User: The target is an antibiotic biosynthesis monooxygenase family protein from a Sphingomonas bacterium.

Target sequence: MSVLCTATWVIRQECADDFVTTLGGMFAETRTHDGFIGIRLLKSETAENEFILLQEWETTQHHQAYVAFRGERGDLDRLAAMTAGPTPIRYWGADPLAAA

Starting nanobody, numbered sequentially: QVQLQESGGGLVQPGGSLRLSCAASGSILYIKSMGWYRQAPGKQREQVATIIGKDKTDYADSVKGRFTISRDNAKNTVYLQMNSLKPEDTAVYYCNALFYNLDGDRLESWGQGTQVTVSS

The predicted pose of the binder on its target:
Amino acid sequence: MSVLCTATWVIRQECADDFVTTLGGMFAETRTHDGFIGIRLLKSETAENEFILLQEWETTQHHQAYVAFRGERGDLDRLAAMTAGPTPIRYWGADPLAAA
Amino acid sequence: QVQLQESGGGLVQPGGSLRLSCAASGSILYIKSMGWYRQAPGKQREQVATIIGKDKTDYADSVKGRFTISRDNAKNTVYLQMNSLKPEDTAVYYCNALFYNLDGDRLESWGQGTQVTVSS
């Protein structure tokens, strides 16, 4: 069973294009990490400079290992400098409506 | 929130050894660093040892060669092995962590402290 990870981003207006370019530049490498399944960045339809990053991984631990890789390179610090507010990160698993 | 739970302090004779542990729990995305600081009565708190990222370590000169910091990332736990203890090592030892939480905030947390006493 895979997990979906959501990260919601509120980005400082002056950083919005740089954020998209920076995050998008990471995706080719992200796709090479163990347990990776899929990734999408979506822009908000109702709020400027707000985005949701959707990631699917085989397990929560796979995503955590990937985050550690990014942390070691300073990428988390670079992205954090572009934010205007909290970046909630949540893990989502089983569909309670799925047929067994 | 992140809580740091320290253990392993106590009374030991000069030349003895102790191992301190500090486990981090709570809303943690990524721990940037963990480490140990100490404060003796009437003195300022000072850095003892820090582990940054996976394995980069930094030690105070007064403990180099005697103390070793290590980290168990699976348990979000840092250890301080203290060998060849001297009376001047007597202090309250505090665990410290710099981390990102699950809201993306960059935060610092401290433990409550554990007493180490080196005395004949």

Every structure and binding outcome here is a computed prediction, not a measurement.

What does changing the nanobody's Arg106 to Ile do?

Advisor: The modelled interface improves, and this mutant becomes the working design. Arg106, in CDR3, only grazes target Asp77, and isoleucine makes no lasting contact. Binder Lys54 gains packing against target Glu72, but the contacts offer no clear explanation.

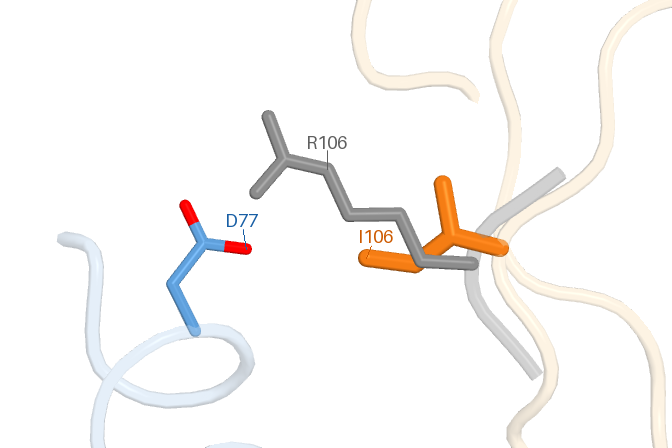
Arg106 to Ile near target Asp77, with the old side chain gray, the new one orange and target residues blue. Dashes in these pictures mark polar contacts in a single prediction; the text counts only contacts that most of the models share.

User: What about Lys32 to Arg, in CDR1?

Advisor: Predicted binding is sharply reduced. Lysine forms a salt bridge with Asp77 on a target helix, whereas the mutant has no reliable pose. Arginine keeps the charge, so the size or geometry of the charged group probably matters.

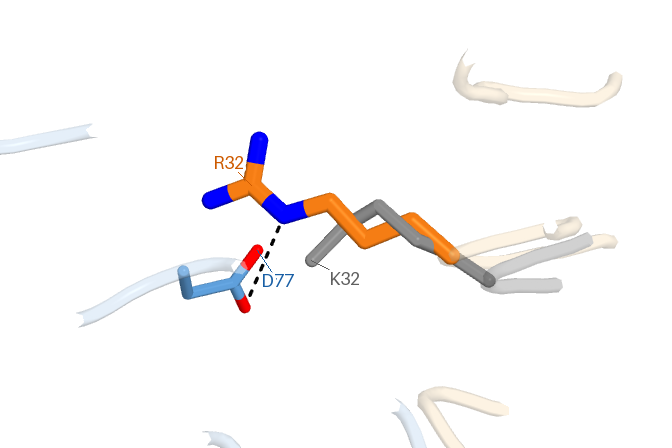
Lys32 to Arg, with target Asp77.

User: And Tyr100 to Glu, in CDR3?

Advisor: It ranks far lower. Tyrosine rests against target Leu76 and Ala80 and hydrogen bonds to Asp77. With glutamate the nanobody cannot be placed confidently, plausibly because the ring is gone and a negative charge would face that aspartate.

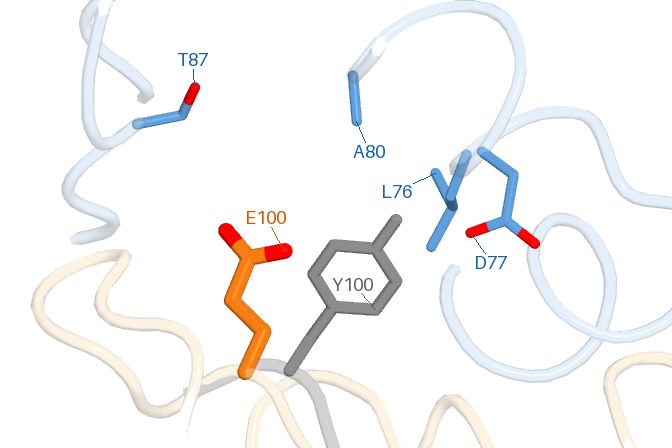
Tyr100 to Glu, with target Leu76, Asp77, Ala80 and Thr87.

User: How does Tyr100 to Asn fare?

Advisor: This is predicted to be strongly deleterious, and the binding mode becomes uncertain. Asparagine is uncharged and can hydrogen bond, but likely lacks the reach and surface that tyrosine offers target Leu76, Asp77 and Ala80.

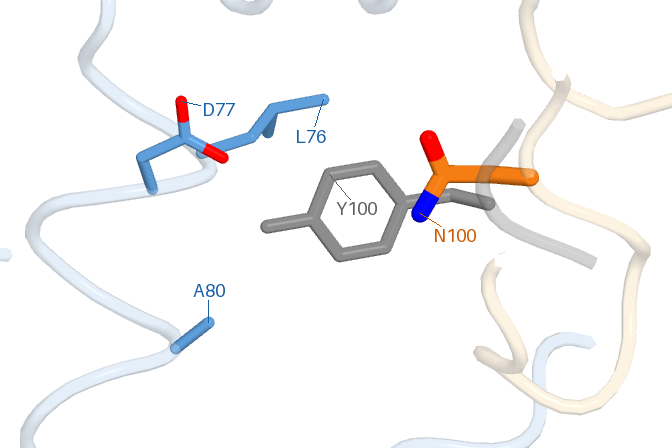
Tyr100 to Asn, with target Leu76, Asp77 and Ala80.

User: What happens with Asp103 to Gly, further along CDR3?

Advisor: The modelled interface deteriorates. Aspartate makes a backbone hydrogen bond with target Thr87 and a salt bridge with Arg90, while glycine only brushes Pro86, Thr87 and Pro88. Binder Tyr100 gains a hydrogen bond to target Leu76's backbone and binder Asp105 meets Pro86, but binder Lys54 loses its packing. Glycine's flexibility may let the loop slip out of shape.

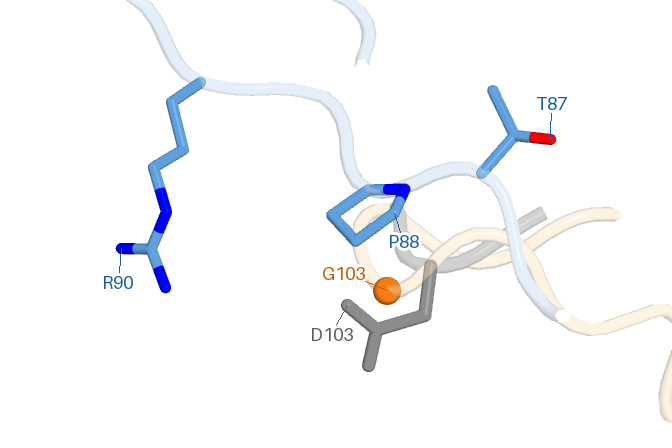
Asp103 to Gly, with target Thr87, Pro88 and Arg90.

User: And Leu29 to Met, in CDR1?

Advisor: The mutant ranks much lower. Leucine nestles between the target's helical Val67 and strand residue Ile89, and no dependable pose emerges with methionine. Both are hydrophobic, which suggests this spot prefers leucine's compact, branched shape.

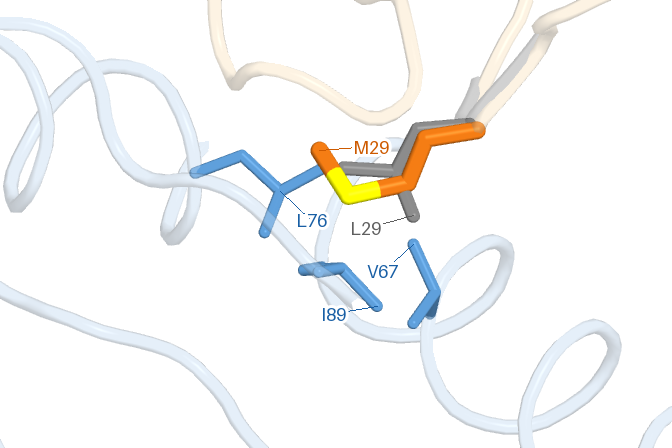
Leu29 to Met, with target Val67, Leu76 and Ile89.

User: What does Tyr100 to Val do?

Advisor: Predicted binding is greatly reduced, and the nanobody's placement is unresolved. Valine is hydrophobic, but it cannot supply tyrosine's hydrogen bond to target Asp77 and is probably too short to cover Leu76 and Ala80.

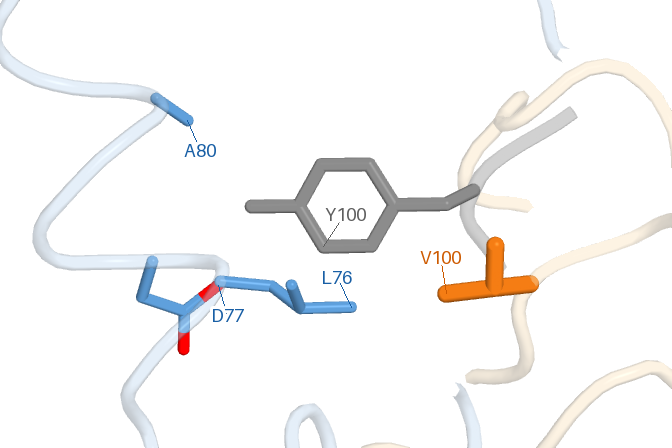
Tyr100 to Val, with target Leu76, Asp77 and Ala80.

User: How about Lys32 to Leu?

Advisor: The change is predicted to be highly deleterious. Leucine cannot form the salt bridge to target Asp77, and the mutant has no trustworthy pose. Together with the arginine result, this suggests a need for both lysine's charge and its shape.

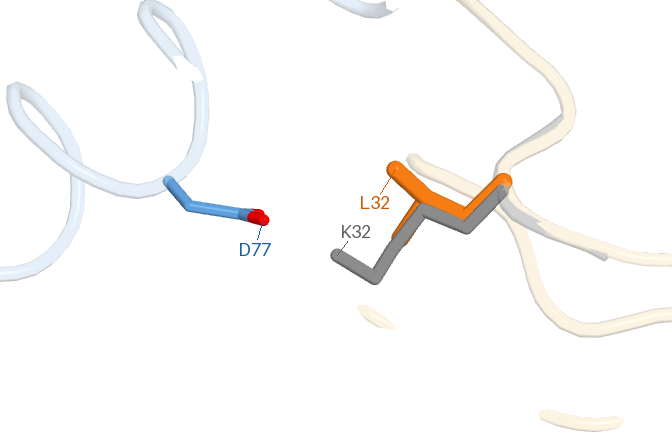
Lys32 to Leu, overlaid on the working design's pose, with target Asp77.

User: What about Asp105 to Leu, in CDR3?

Advisor: Predicted binding is improved, so Leu105 joins Ile106 in the working design. Aspartate has no stable partner, whereas leucine lies against Pro86 in a target loop. Binder Gly104 also gains a backbone hydrogen bond with target Thr87, though binder Lys54 stops packing against target Glu72. A nonpolar side chain on the proline ring plausibly helps seat CDR3.

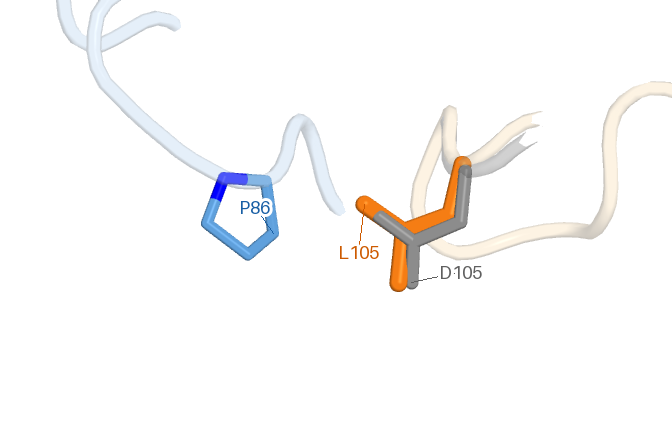
Asp105 to Leu, with target Pro86.

User: And Asp103 to Val?

Advisor: The modelled interface deteriorates markedly. Valine keeps the backbone bond with target Thr87 and touches Pro86 and Pro88, but gives up the Arg90 salt bridge. Its binder neighbors suffer too: Leu102 and Gly104 lose hydrogen bonds to target Arg90 and Thr87, respectively, and Leu105 leaves Pro86. Branching so near the backbone may distort the loop.

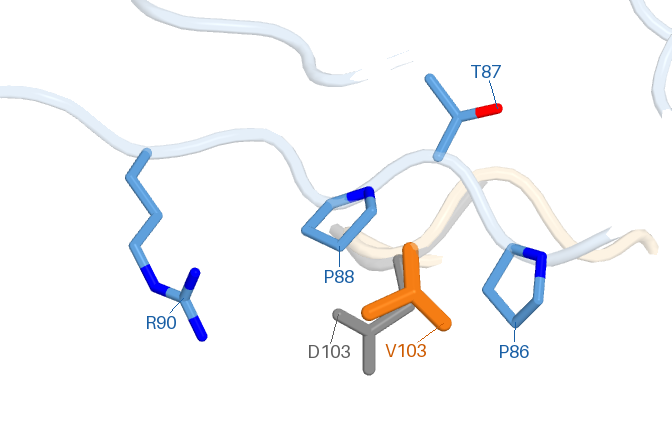
Asp103 to Val, with target Pro86, Thr87, Pro88 and Arg90.

User: How does Gly104 to Leu fare?

Advisor: It is predicted to be beneficial and enters the working design. Glycine's backbone hydrogen bond with target Thr87 gives way to packing against Trp9, Ala80 and Thr87. Leucine appears to fill a largely nonpolar patch that glycine, lacking a side chain, leaves uncovered.

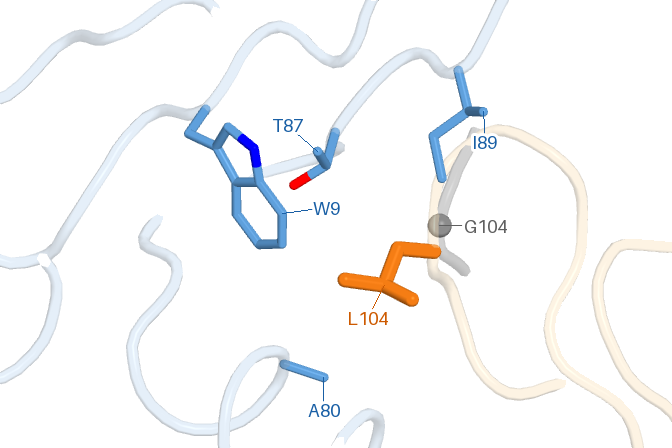
Gly104 to Leu, with target Trp9, Ala80, Thr87 and Ile89.

User: What does Leu102 to Glu do in the same loop?

Advisor: Predicted binding is essentially unchanged, so Leu102 stays. Both residues hydrogen bond through their backbone to target Ile89 and Arg90, which probably explains the tolerance. Binder Leu104 adds a contact with target Leu76, without evident benefit.

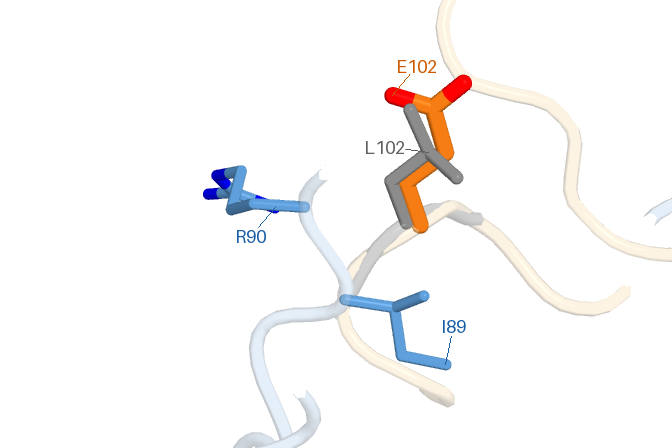
Leu102 to Glu, with target Ile89 and Arg90.

User: And Leu104 to Lys?

Advisor: This mutant ranks far lower. Leucine covers target Trp9, Ala80 and Thr87, while lysine leaves the complex without a convincing arrangement. Burying a charge on that mostly nonpolar surface is likely costly.

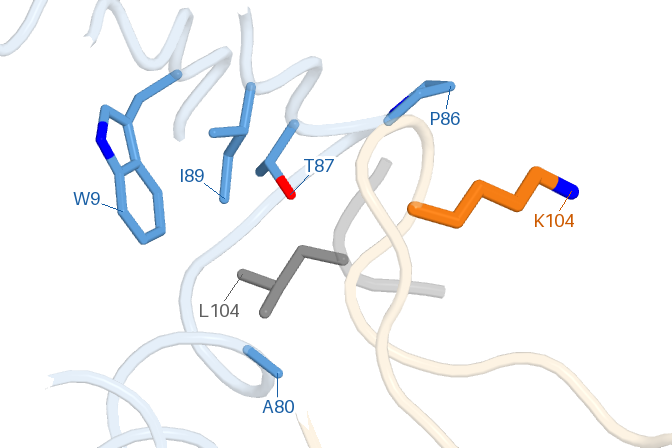
Leu104 to Lys, with target Trp9, Ala80, Pro86, Thr87 and Ile89.

User: What happens with Asp103 to Gln?

Advisor: The change is predicted to be neutral, and Asp103 is kept. Glutamine preserves the backbone bond with target Thr87 and leans on Pro86. Target Arg90 loses both the salt bridge and its hydrogen bond with binder Leu102. The bridge therefore looks replaceable, and loop shape may better explain the glycine and valine results.

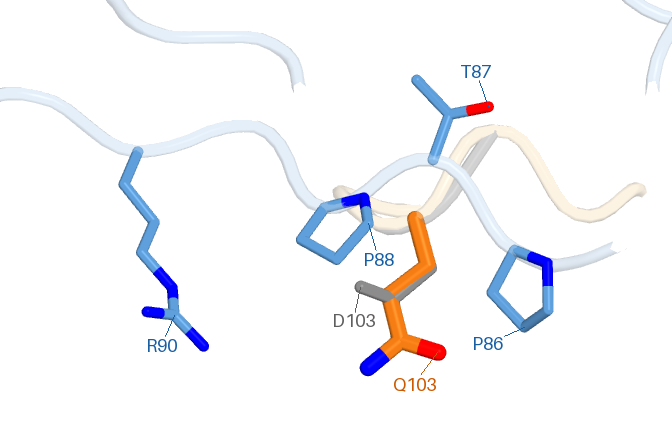
Asp103 to Gln, with target Pro86, Thr87, Pro88 and Arg90.

User: How about Leu102 to Ile?

Advisor: It ranks about level, leaving the working design as it is. The backbone bonds to target Ile89 and Arg90 persist, isoleucine adds packing against Arg90, and binder Tyr30 packs against target Glu72. Again, the backbone seems to matter most here.

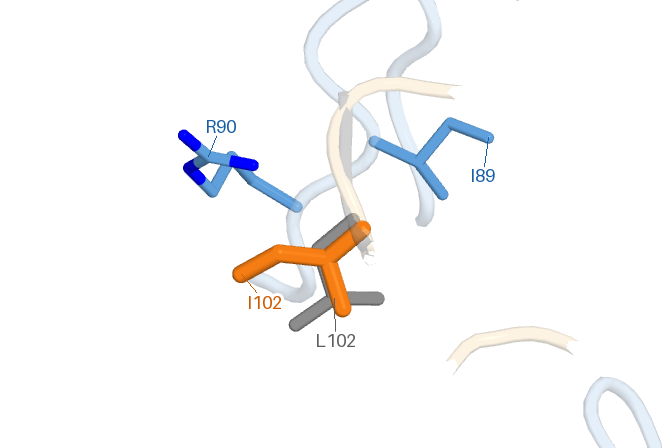
Leu102 to Ile, with target Ile89 and Arg90.

User: What about Tyr100 to Ser?

Advisor: Predicted binding is severely reduced. Serine holds none of tyrosine's contacts with target Leu76, Asp77 and Ala80. Binder Tyr30 trades its hydrogen bonds to target Glu72 for contact with Val67, and binder Leu104 exchanges target Ala80 for Ile89. The ring may thus help position its neighbors as well as grip the helix.

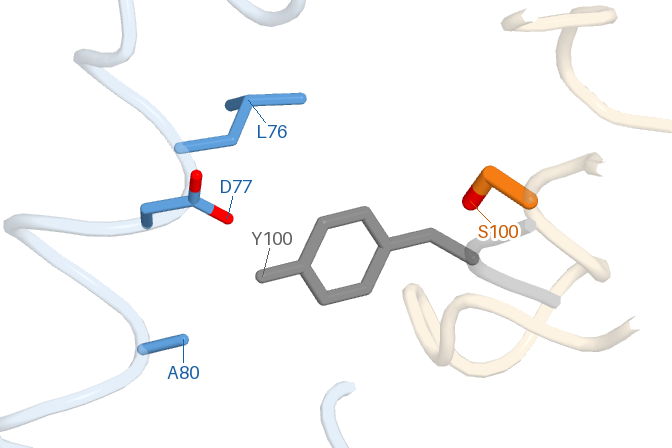
Tyr100 to Ser, with target Leu76, Asp77 and Ala80.

User: And Leu105 to Phe?

Advisor: The predicted effect is neutral, so Leu105 remains. Phenylalanine reaches target Gly85 as well as Pro86, but binder Leu102 and Asp103 lose their bonds to target Arg90. The gain and losses may cancel.

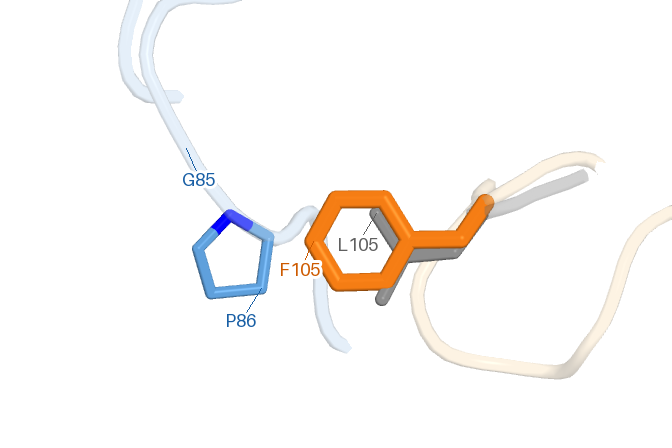
Leu105 to Phe, with target Gly85 and Pro86.

User: Which design ranks highest, and what does this target want from a binder?

Advisor: The best combines Arg106 to Ile, Asp105 to Leu and Gly104 to Leu. It ranks far higher than the start, with a confidently predicted interface.

Its sequence: QVQLQESGGGLVQPGGSLRLSCAASGSILYIKSMGWYRQAPGKQREQVATIIGKDKTDYADSVKGRFTISRDNAKNTVYLQMNSLKPEDTAVYYCNALFYNLDLLILESWGQGTQVTVSS

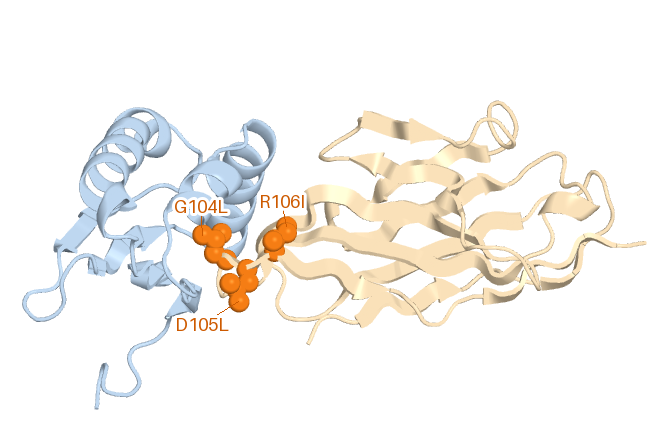
The final complex, with the target pale blue, the binder pale orange and its changed side chains Leu104, Leu105 and Ile106 as orange spheres.

Along the target's helical surface, the predictions favor keeping three binder residues: Leu29 against Val67 and nearby Ile89, Lys32 paired with Asp77, and Tyr100 spanning Leu76, Asp77 and Ala80. Binder Tyr30 and Lys54 hydrogen bond to target Glu72, though neither is varied.

Along the target's loop and strand, they favor backbone pairing from binder positions 102 and 103 to Ile89 and Thr87. Position 102 accepts leucine, isoleucine or glutamate, and 103 accepts aspartate or glutamine. Hydrophobic side chains suit the next two positions: leucine at 104 against target Trp9, Ala80 and Thr87, and leucine or phenylalanine at 105 against target Pro86. Isoleucine outranks arginine at 106 despite having no steady partner.

They disfavor smaller replacements for Tyr100, glycine or valine at 103, lysine at 104, leucine at 32, and even the conservative choices of methionine at 29 and arginine at 32.